The target is an HMA domain-containing protein from Lacinutrix: MKAIVISKNAKEYTFIKDCIANTKGVSNLEVDIINNKFIFDFSTHNIIEGLREKLIAFGFVVEFIY

The starting binder is a 118-residue nanobody: QVKLEESGGGLVQAGGSLRLSCAASGRIFSIFMIGWFRQTPGKERELVAAILFNSDPTHYADSVKGRFTISRDNAKSTVYLQMNSLKPEDTAVYYCAALGINGDGAYWGPGTQVTVSS

Structure prediction before any mutation:
Amino acid sequence: MKAIVISKNAKEYTFIKDCIANTKGVSNLEVDIINNKFIFDFSTHNIIEGLREKLIAFGFVVEFIY
Amino acid sequence: QVKLEESGGGLVQAGGSLRLSCAASGRIFSIFMIGWFRQTPGKERELVAAILFNSDPTHYADSVKGRFTISRDNAKSTVYLQMNSLKPEDTAVYYCAALGINGDGAYWGPGTQVTVSS
């Protein structure tokens, strides 16, 4: 399954990237700086929902497409 | 389980400095990011600063950039917030929070009060 995370704040990119990369069941992470996108594969819906909850809890403003 | 405990808060004159500490215990090997948040009564918590647990990248809110510095001492499992040039607007309860690896969610400390008088 493939997901896209969109972030409008480039200052947060390293933190968002590391949150995604440190999530078990995520693979093939690609960062598209020009379009403000993080593109990756995920294994289950629980993984993507858990990742979303972590980013929101830390105050990152992100949109998830999956 | 991760337990976080803040210290170093208090009363300070405008223009002064304080250093907050966030001591982590428990399953600290599962933490990859720690941040400082602040909250005034009736408002949502706002991110102040964040640091990756095992690397140098740091992030600051625009309102504190150039005045606050986040750092860590991994040997002590402690993250610091050096707050310089304090303003009355910085008055809040300051919380540290940790993000864990893989579904651990966020862990919060009980908070420490910072009061900046004019």

Numbering runs sequentially along each chain rather than following an antibody scheme. Every structure and outcome here is computed, with no binding measured in an experiment.

The nanobody sits on a largely helical face. Binder M33, A50, L52 and H59 gather around target F15, while binder M33, F37, A97 and L99 meet target F58. Binder F32 rests on target C19 and N22, D62 forms a salt bridge with target K11, and the G100 backbone hydrogen-bonds to target K54. Each variant makes swaps in the binder and is compared with the parent, the best design so far.

## Variant 1

Binder F32, in CDR1, lies against target C19 and N22. What does F32W do?

Result: It scores below the parent, and no reliable pose emerges. The larger indole may not fit where the phenyl ring does.

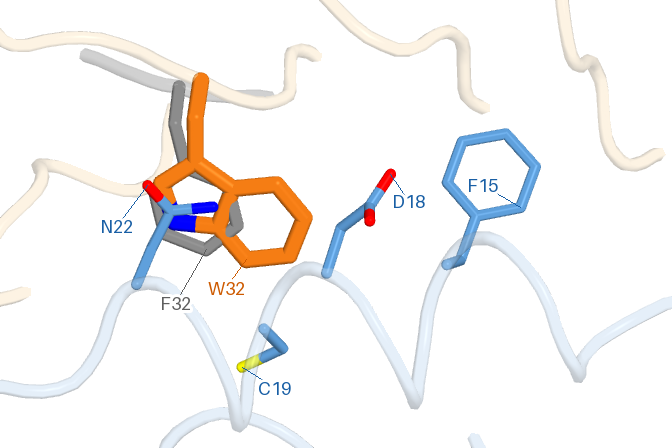
F32W beside target C19 and N22, with the old side chain gray, the new one orange and target residues blue. Only one of the repeated predictions is pictured each time, with dashes for its possible hydrogen bonds; the text goes by what most predictions agree on, which may be fewer bonds.

## Variant 2

Binder M33 contacts target F15, C19, F58 and F60, A97 meets target F58, and G103 grazes target K54. How do M33Y, A97F and G103E fare together?

Result: The variant ranks lower, with an uncertain placement. Added rings could crowd target F58, but no swap can be blamed individually.

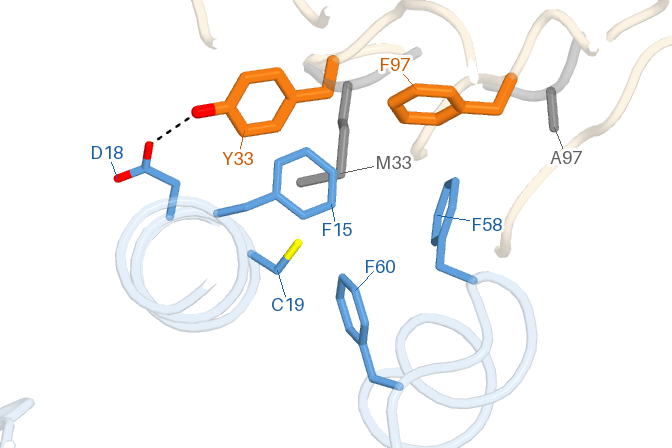
M33Y and A97F near target F15, F58 and F60.

## Variant 3

In CDR3, binder L99 presses against target K54 and F58. What follows from L99A?

Result: This is a large predicted gain, and the variant becomes the parent. Alanine keeps both partners, while binder F32 and M33 now reach target K54 and L47 reaches target F60. Binder P57 leaves target T14, and K65 moves away from the like charge of target K11. The shorter side chain probably lets the whole face settle more snugly.

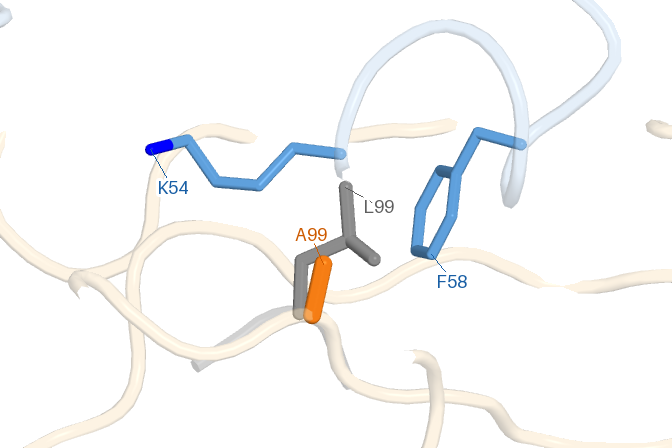
L99A with target K54 and F58, the old binder laid onto the new pose.

## Variant 4

Binder M33 now nestles among target F15, K54 and F58. How does M33E compare?

Result: It scores far below the parent and cannot be placed with confidence. Burying a carboxylate between aromatic rings likely costs more than the nearby lysine can repay.

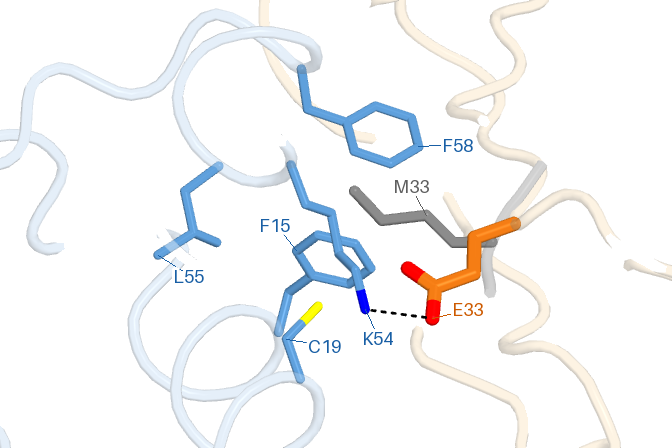
M33E among target F15, K54 and F58.

## Variant 5

Binder L52, in CDR2, touches target F15, D18 and N22. What is the effect of L52V?

Result: The swap is predicted to be strongly deleterious, leaving no dependable pose. Valine is also hydrophobic, so leucine's particular reach and shape seem to matter.

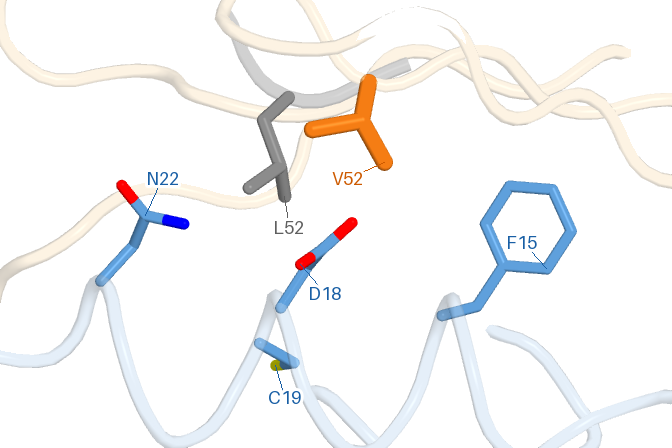
L52V near target F15, D18 and N22.

## Variant 6

Binder A106, in CDR3, only brushes target A57. Where does A106T rank?

Result: It ranks higher and becomes the parent. Threonine lightly touches target F58 as well as A57. It may fill a little space at the rim, though such faint contacts explain little.

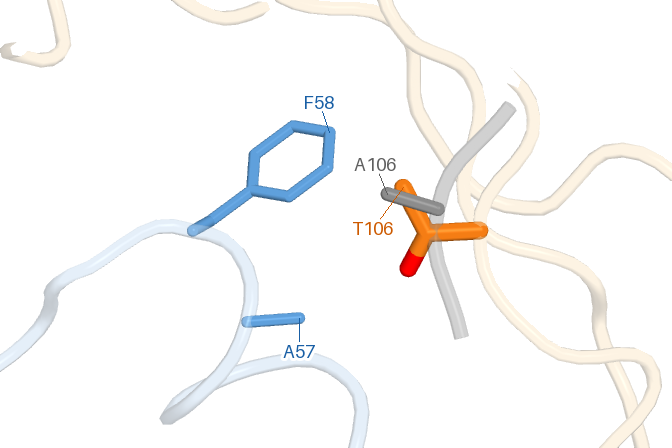
A106T beside target A57 and F58.

## Variant 7

Binder A50 sits against target F15 and F58, while I51 and T58 skim target F15. What happens with A50G, I51F and T58I?

Result: The predicted loss is large, and the pose is unresolved. Losing alanine's methyl or reshaping CDR2 could be responsible, but the effects cannot be separated.

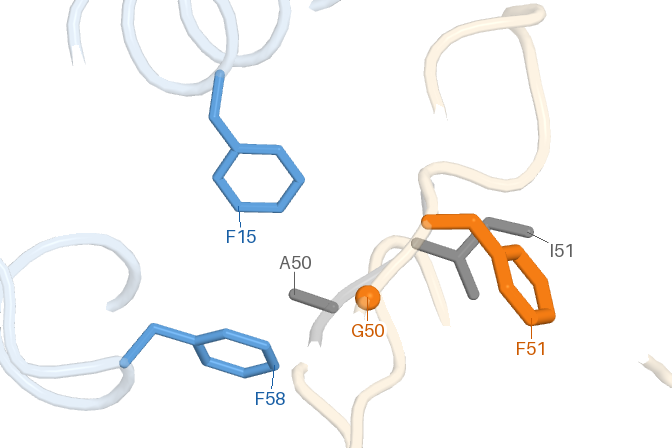
A50G and I51F with target F15 and F58.

## Variant 8

Binder L52 contacts target F15, D18 and N22, S55 grazes target N22, and A99 meets target K54 and F58. How does the combination L52F, S55I and A99R score?

Result: It scores far below the parent, without a trustworthy pose. Arginine restores bulk where trimming helped and puts positive charge near target K54, making it one plausible cause.

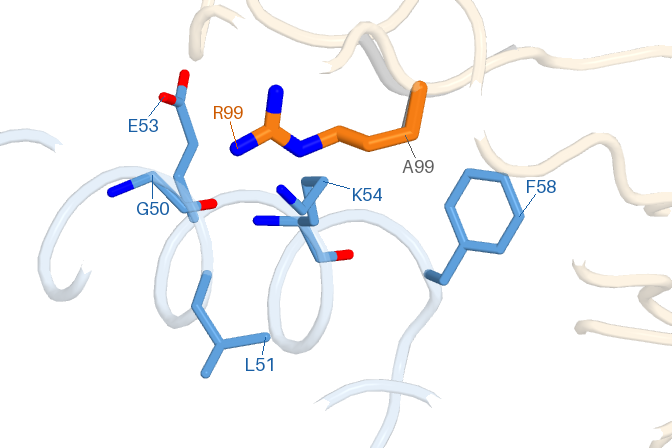
A99R near target E53, K54 and F58, the variant laid onto the earlier design's pose.

## Variant 9

Binder M33 and A50 share target F15 and F58. M33 also contacts target K54, which binder G100 just reaches. What do M33R, A50I and G100H do?

Result: The variant ranks much lower, and its position is uncertain. Charge and bulk in the aromatic patch may both hurt, although neither is tested alone here.

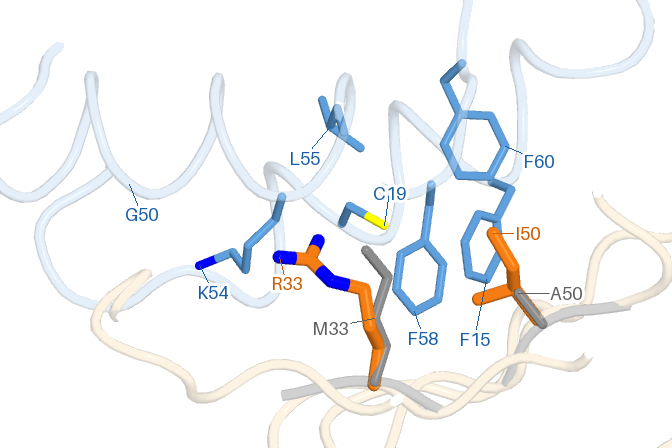
M33R and A50I near target F15, K54 and F58, the variant laid onto the earlier design's pose.

## Variant 10

Binder S55 skims target N22, D56 has no lasting contact, and G100 skims target K54. What comes of S55A, D56G and G100L?

Result: The set is predicted to be beneficial, and all three swaps enter the parent. Their own contacts stay faint or absent, but binder L52 gains target C19. A small adjustment of CDR2 may help, though no single swap can take the credit.

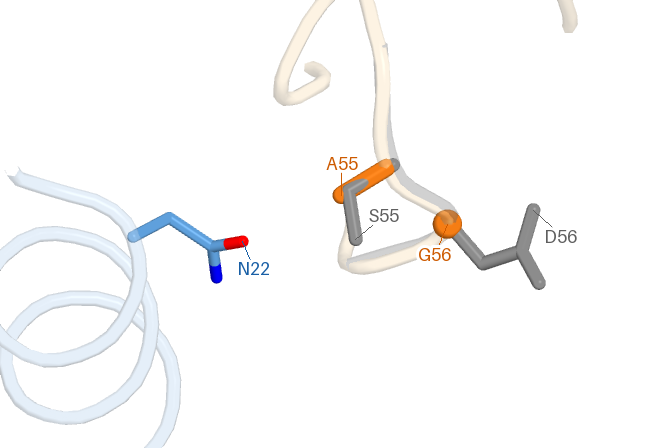
S55A and D56G with target N22.

## Variant 11

Binder L52 now spans target F15, D18, C19 and N22. Binder T58 brushes target F15, and G105 brushes target E53. How do L52F, T58I and G105R perform?

Result: They bring a large predicted loss and no convincing pose. L52F and T58I have each appeared in an earlier losing combination, so both are suspects.

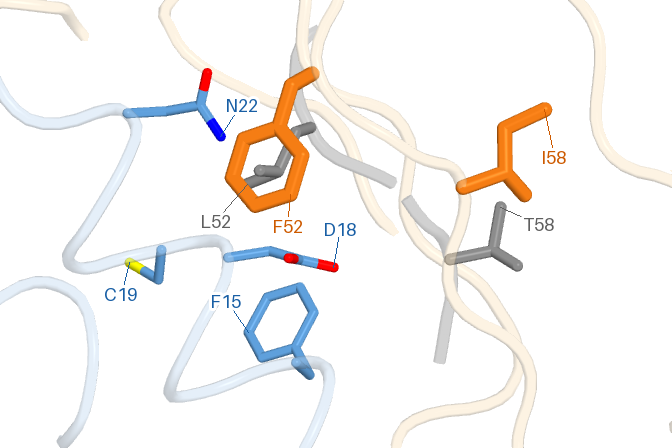
L52F and T58I near target F15, D18, C19 and N22.

## Variant 12

Binder P57, in CDR2, rests on target F15 and D18. What does P57T do?

Result: It is predicted to be neutral, so the parent stays. Threonine keeps those partners, adds target T14 and hydrogen-bonds to target D18, while binder L52 loses target N22. These changes may cancel, and an exposed hydrogen bond often adds little because water competes for it.

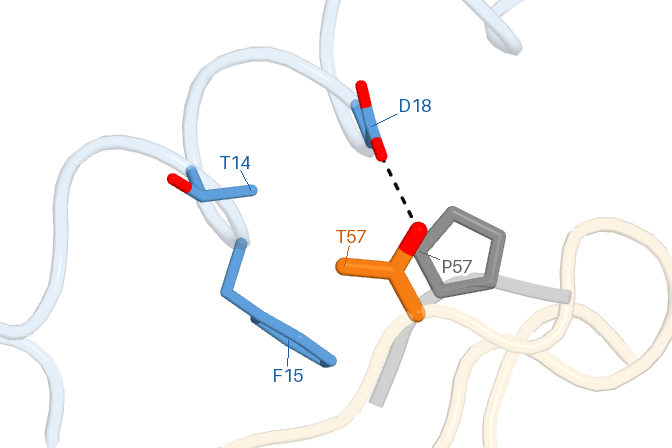
P57T beside target T14, F15 and D18.

## Variant 13

Binder I34 grazes target F58, P57 meets target F15 and D18, and the I101 backbone hydrogen-bonds to target K54. Where do I34M, P57T and I101S rank?

Result: They rank about level with the parent and are not kept. M34 still grazes target F58, and T57 repeats its earlier trade of contacts. S101 preserves the bond to target K54, as expected of a backbone interaction.

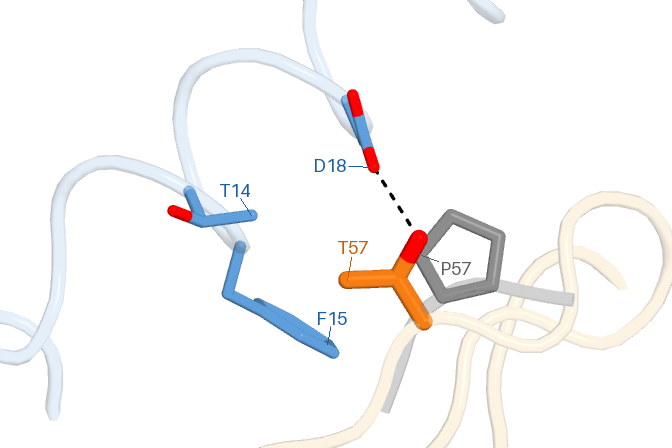
P57T with target T14, F15 and D18.

## Variant 14

Binder M33 lies among target F15, K54 and F58. What is predicted for M33F?

Result: The variant scores far below the parent. Phenylalanine keeps those contacts and adds target C19, so lost contacts do not explain the drop. Since every replacement tried here accompanies a loss, the site probably suits methionine's slim, flexible, nonpolar chain.

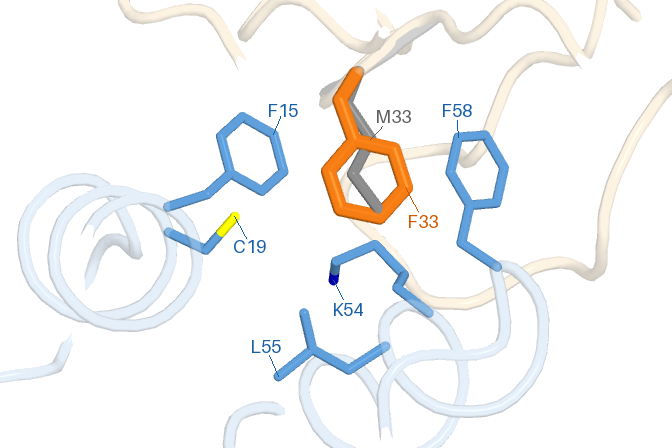
M33F among target F15, C19, K54 and F58.

## Variant 15

Binder G35 skims target F58, L52 covers target F15, D18, C19 and N22, and G103 skims target G50, E53 and K54. How do G35A, L52T and G103A fare?

Result: The set is predicted to be strongly deleterious, with no reliable placement. Threonine resembles the valine that lost at position 52, although either glycine swap could contribute.

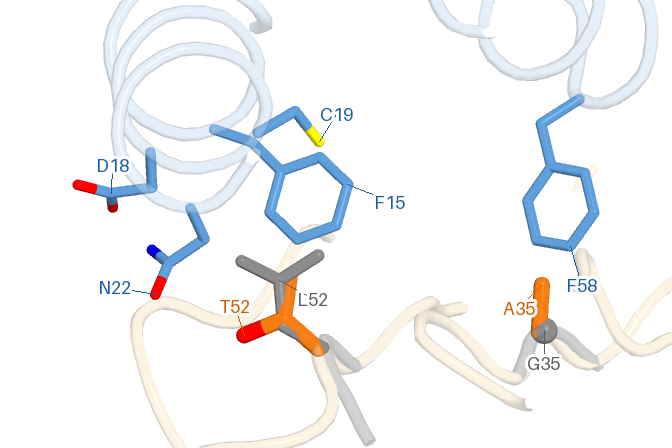
L52T and G35A near target F15, C19 and F58, the variant laid onto the earlier design's pose.

## Variant 16

Binder D104, in CDR3, lightly touches target E53. What follows from D104S?

Result: The score is essentially unchanged, and the parent stands. Serine keeps the faint contact, while binder A97 loses target F58. Any relief of charge repulsion appears small or offset.

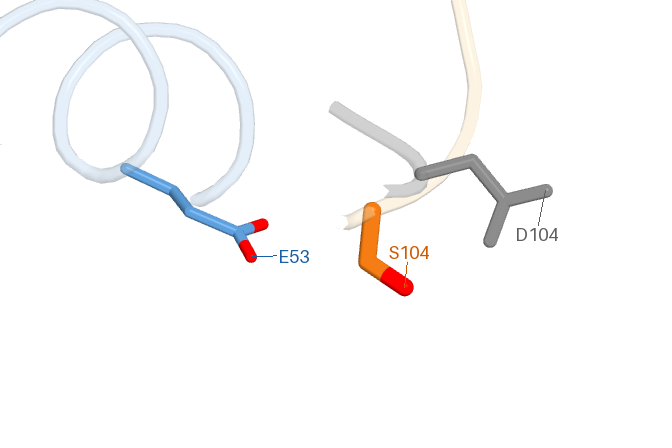
D104S beside target E53.

## Variant 17

Binder N54, in CDR2, has no consistent target contact. How does N54R compare?

Result: It ranks alongside the parent and is set aside. Arginine finds no steady partner either, and probably faces solvent.

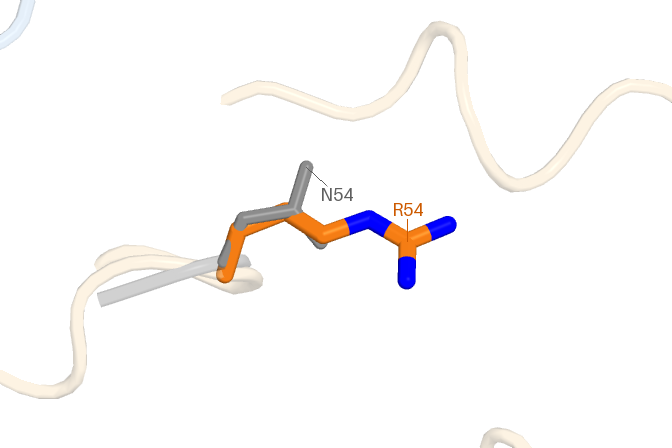
N54R, with no target residue close enough to draw.

## Variant 18

Binder S30, in CDR1, makes no stable contact with the target. What is the effect of S30A?

Result: The swap is predicted to be neutral and is not carried forward. Alanine also stays clear, suggesting that the hydroxyl contributes little.

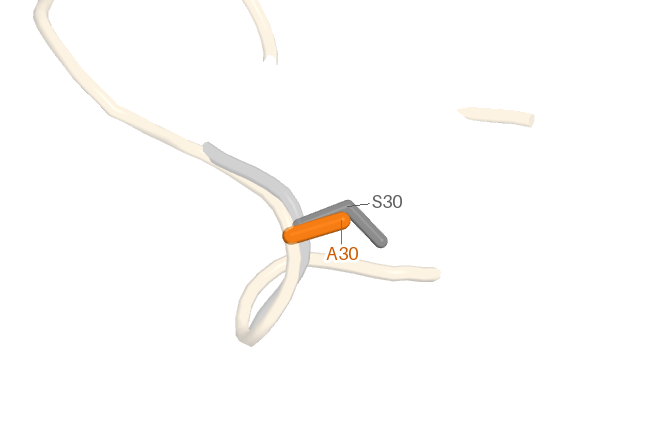
S30A, with no target residue near enough to show.

## Variant 19

Binder F32 leans on target C19, N22 and K54. What happens with F32M?

Result: It ranks far lower. Methionine retains target C19 and K54 but loses N22, and the binder's L100 backbone gains a hydrogen bond to target K54. With tryptophan also losing, the site seems to favor the phenyl ring's size and shape.

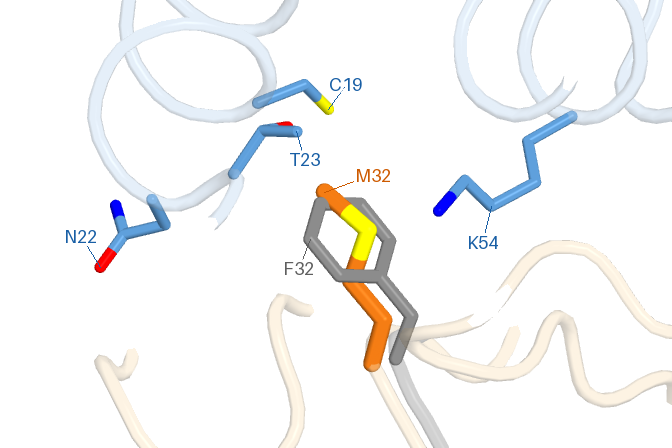
F32M near target C19, N22 and K54.

## What the predictions favor

The best design carries S55A, D56G, L99A, G100L and A106T. It scores far above the start, and its interface is modelled with confidence.

Final sequence: QVKLEESGGGLVQAGGSLRLSCAASGRIFSIFMIGWFRQTPGKERELVAAILFNAGPTHYADSVKGRFTISRDNAKSTVYLQMNSLKPEDTAVYYCAAALINGDGTYWGPGTQVTVSS

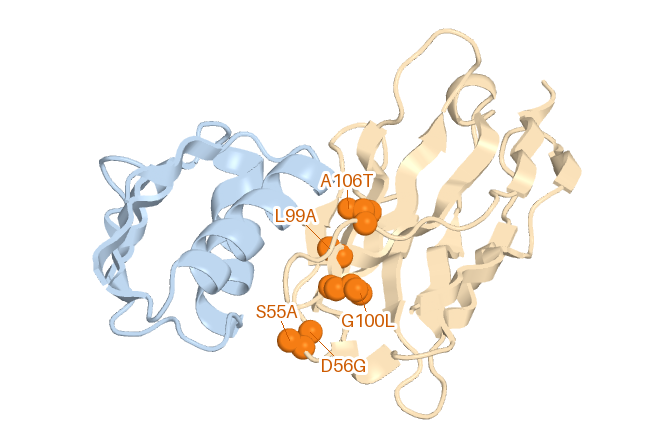
The whole final complex, with the target pale blue, the binder pale orange and side chains that differ from the start as orange spheres.

The predictions favor a close hydrophobic fit around target F15 and F58, extending to C19, N22 and K54. On the binder, that means phenylalanine at 32, methionine at 33, leucine at 52 and a small alanine at 99. Binder A50, F37, L47, P57, H59 and A97 complete the packing. The D62 salt bridge to target K11 and the I101 backbone bond to target K54 add polar support, though neither is tested by removal.

Binder positions 30, 54, 57 and 104 tolerate the swaps tried, and threonine is preferred to alanine at 106. The predictions argue against charge or rings at 33, a shorter branched residue at 52, tryptophan or methionine at 32, and bulk at 99. Added contacts alone do not ensure a predicted gain when the central side chains lose their fit.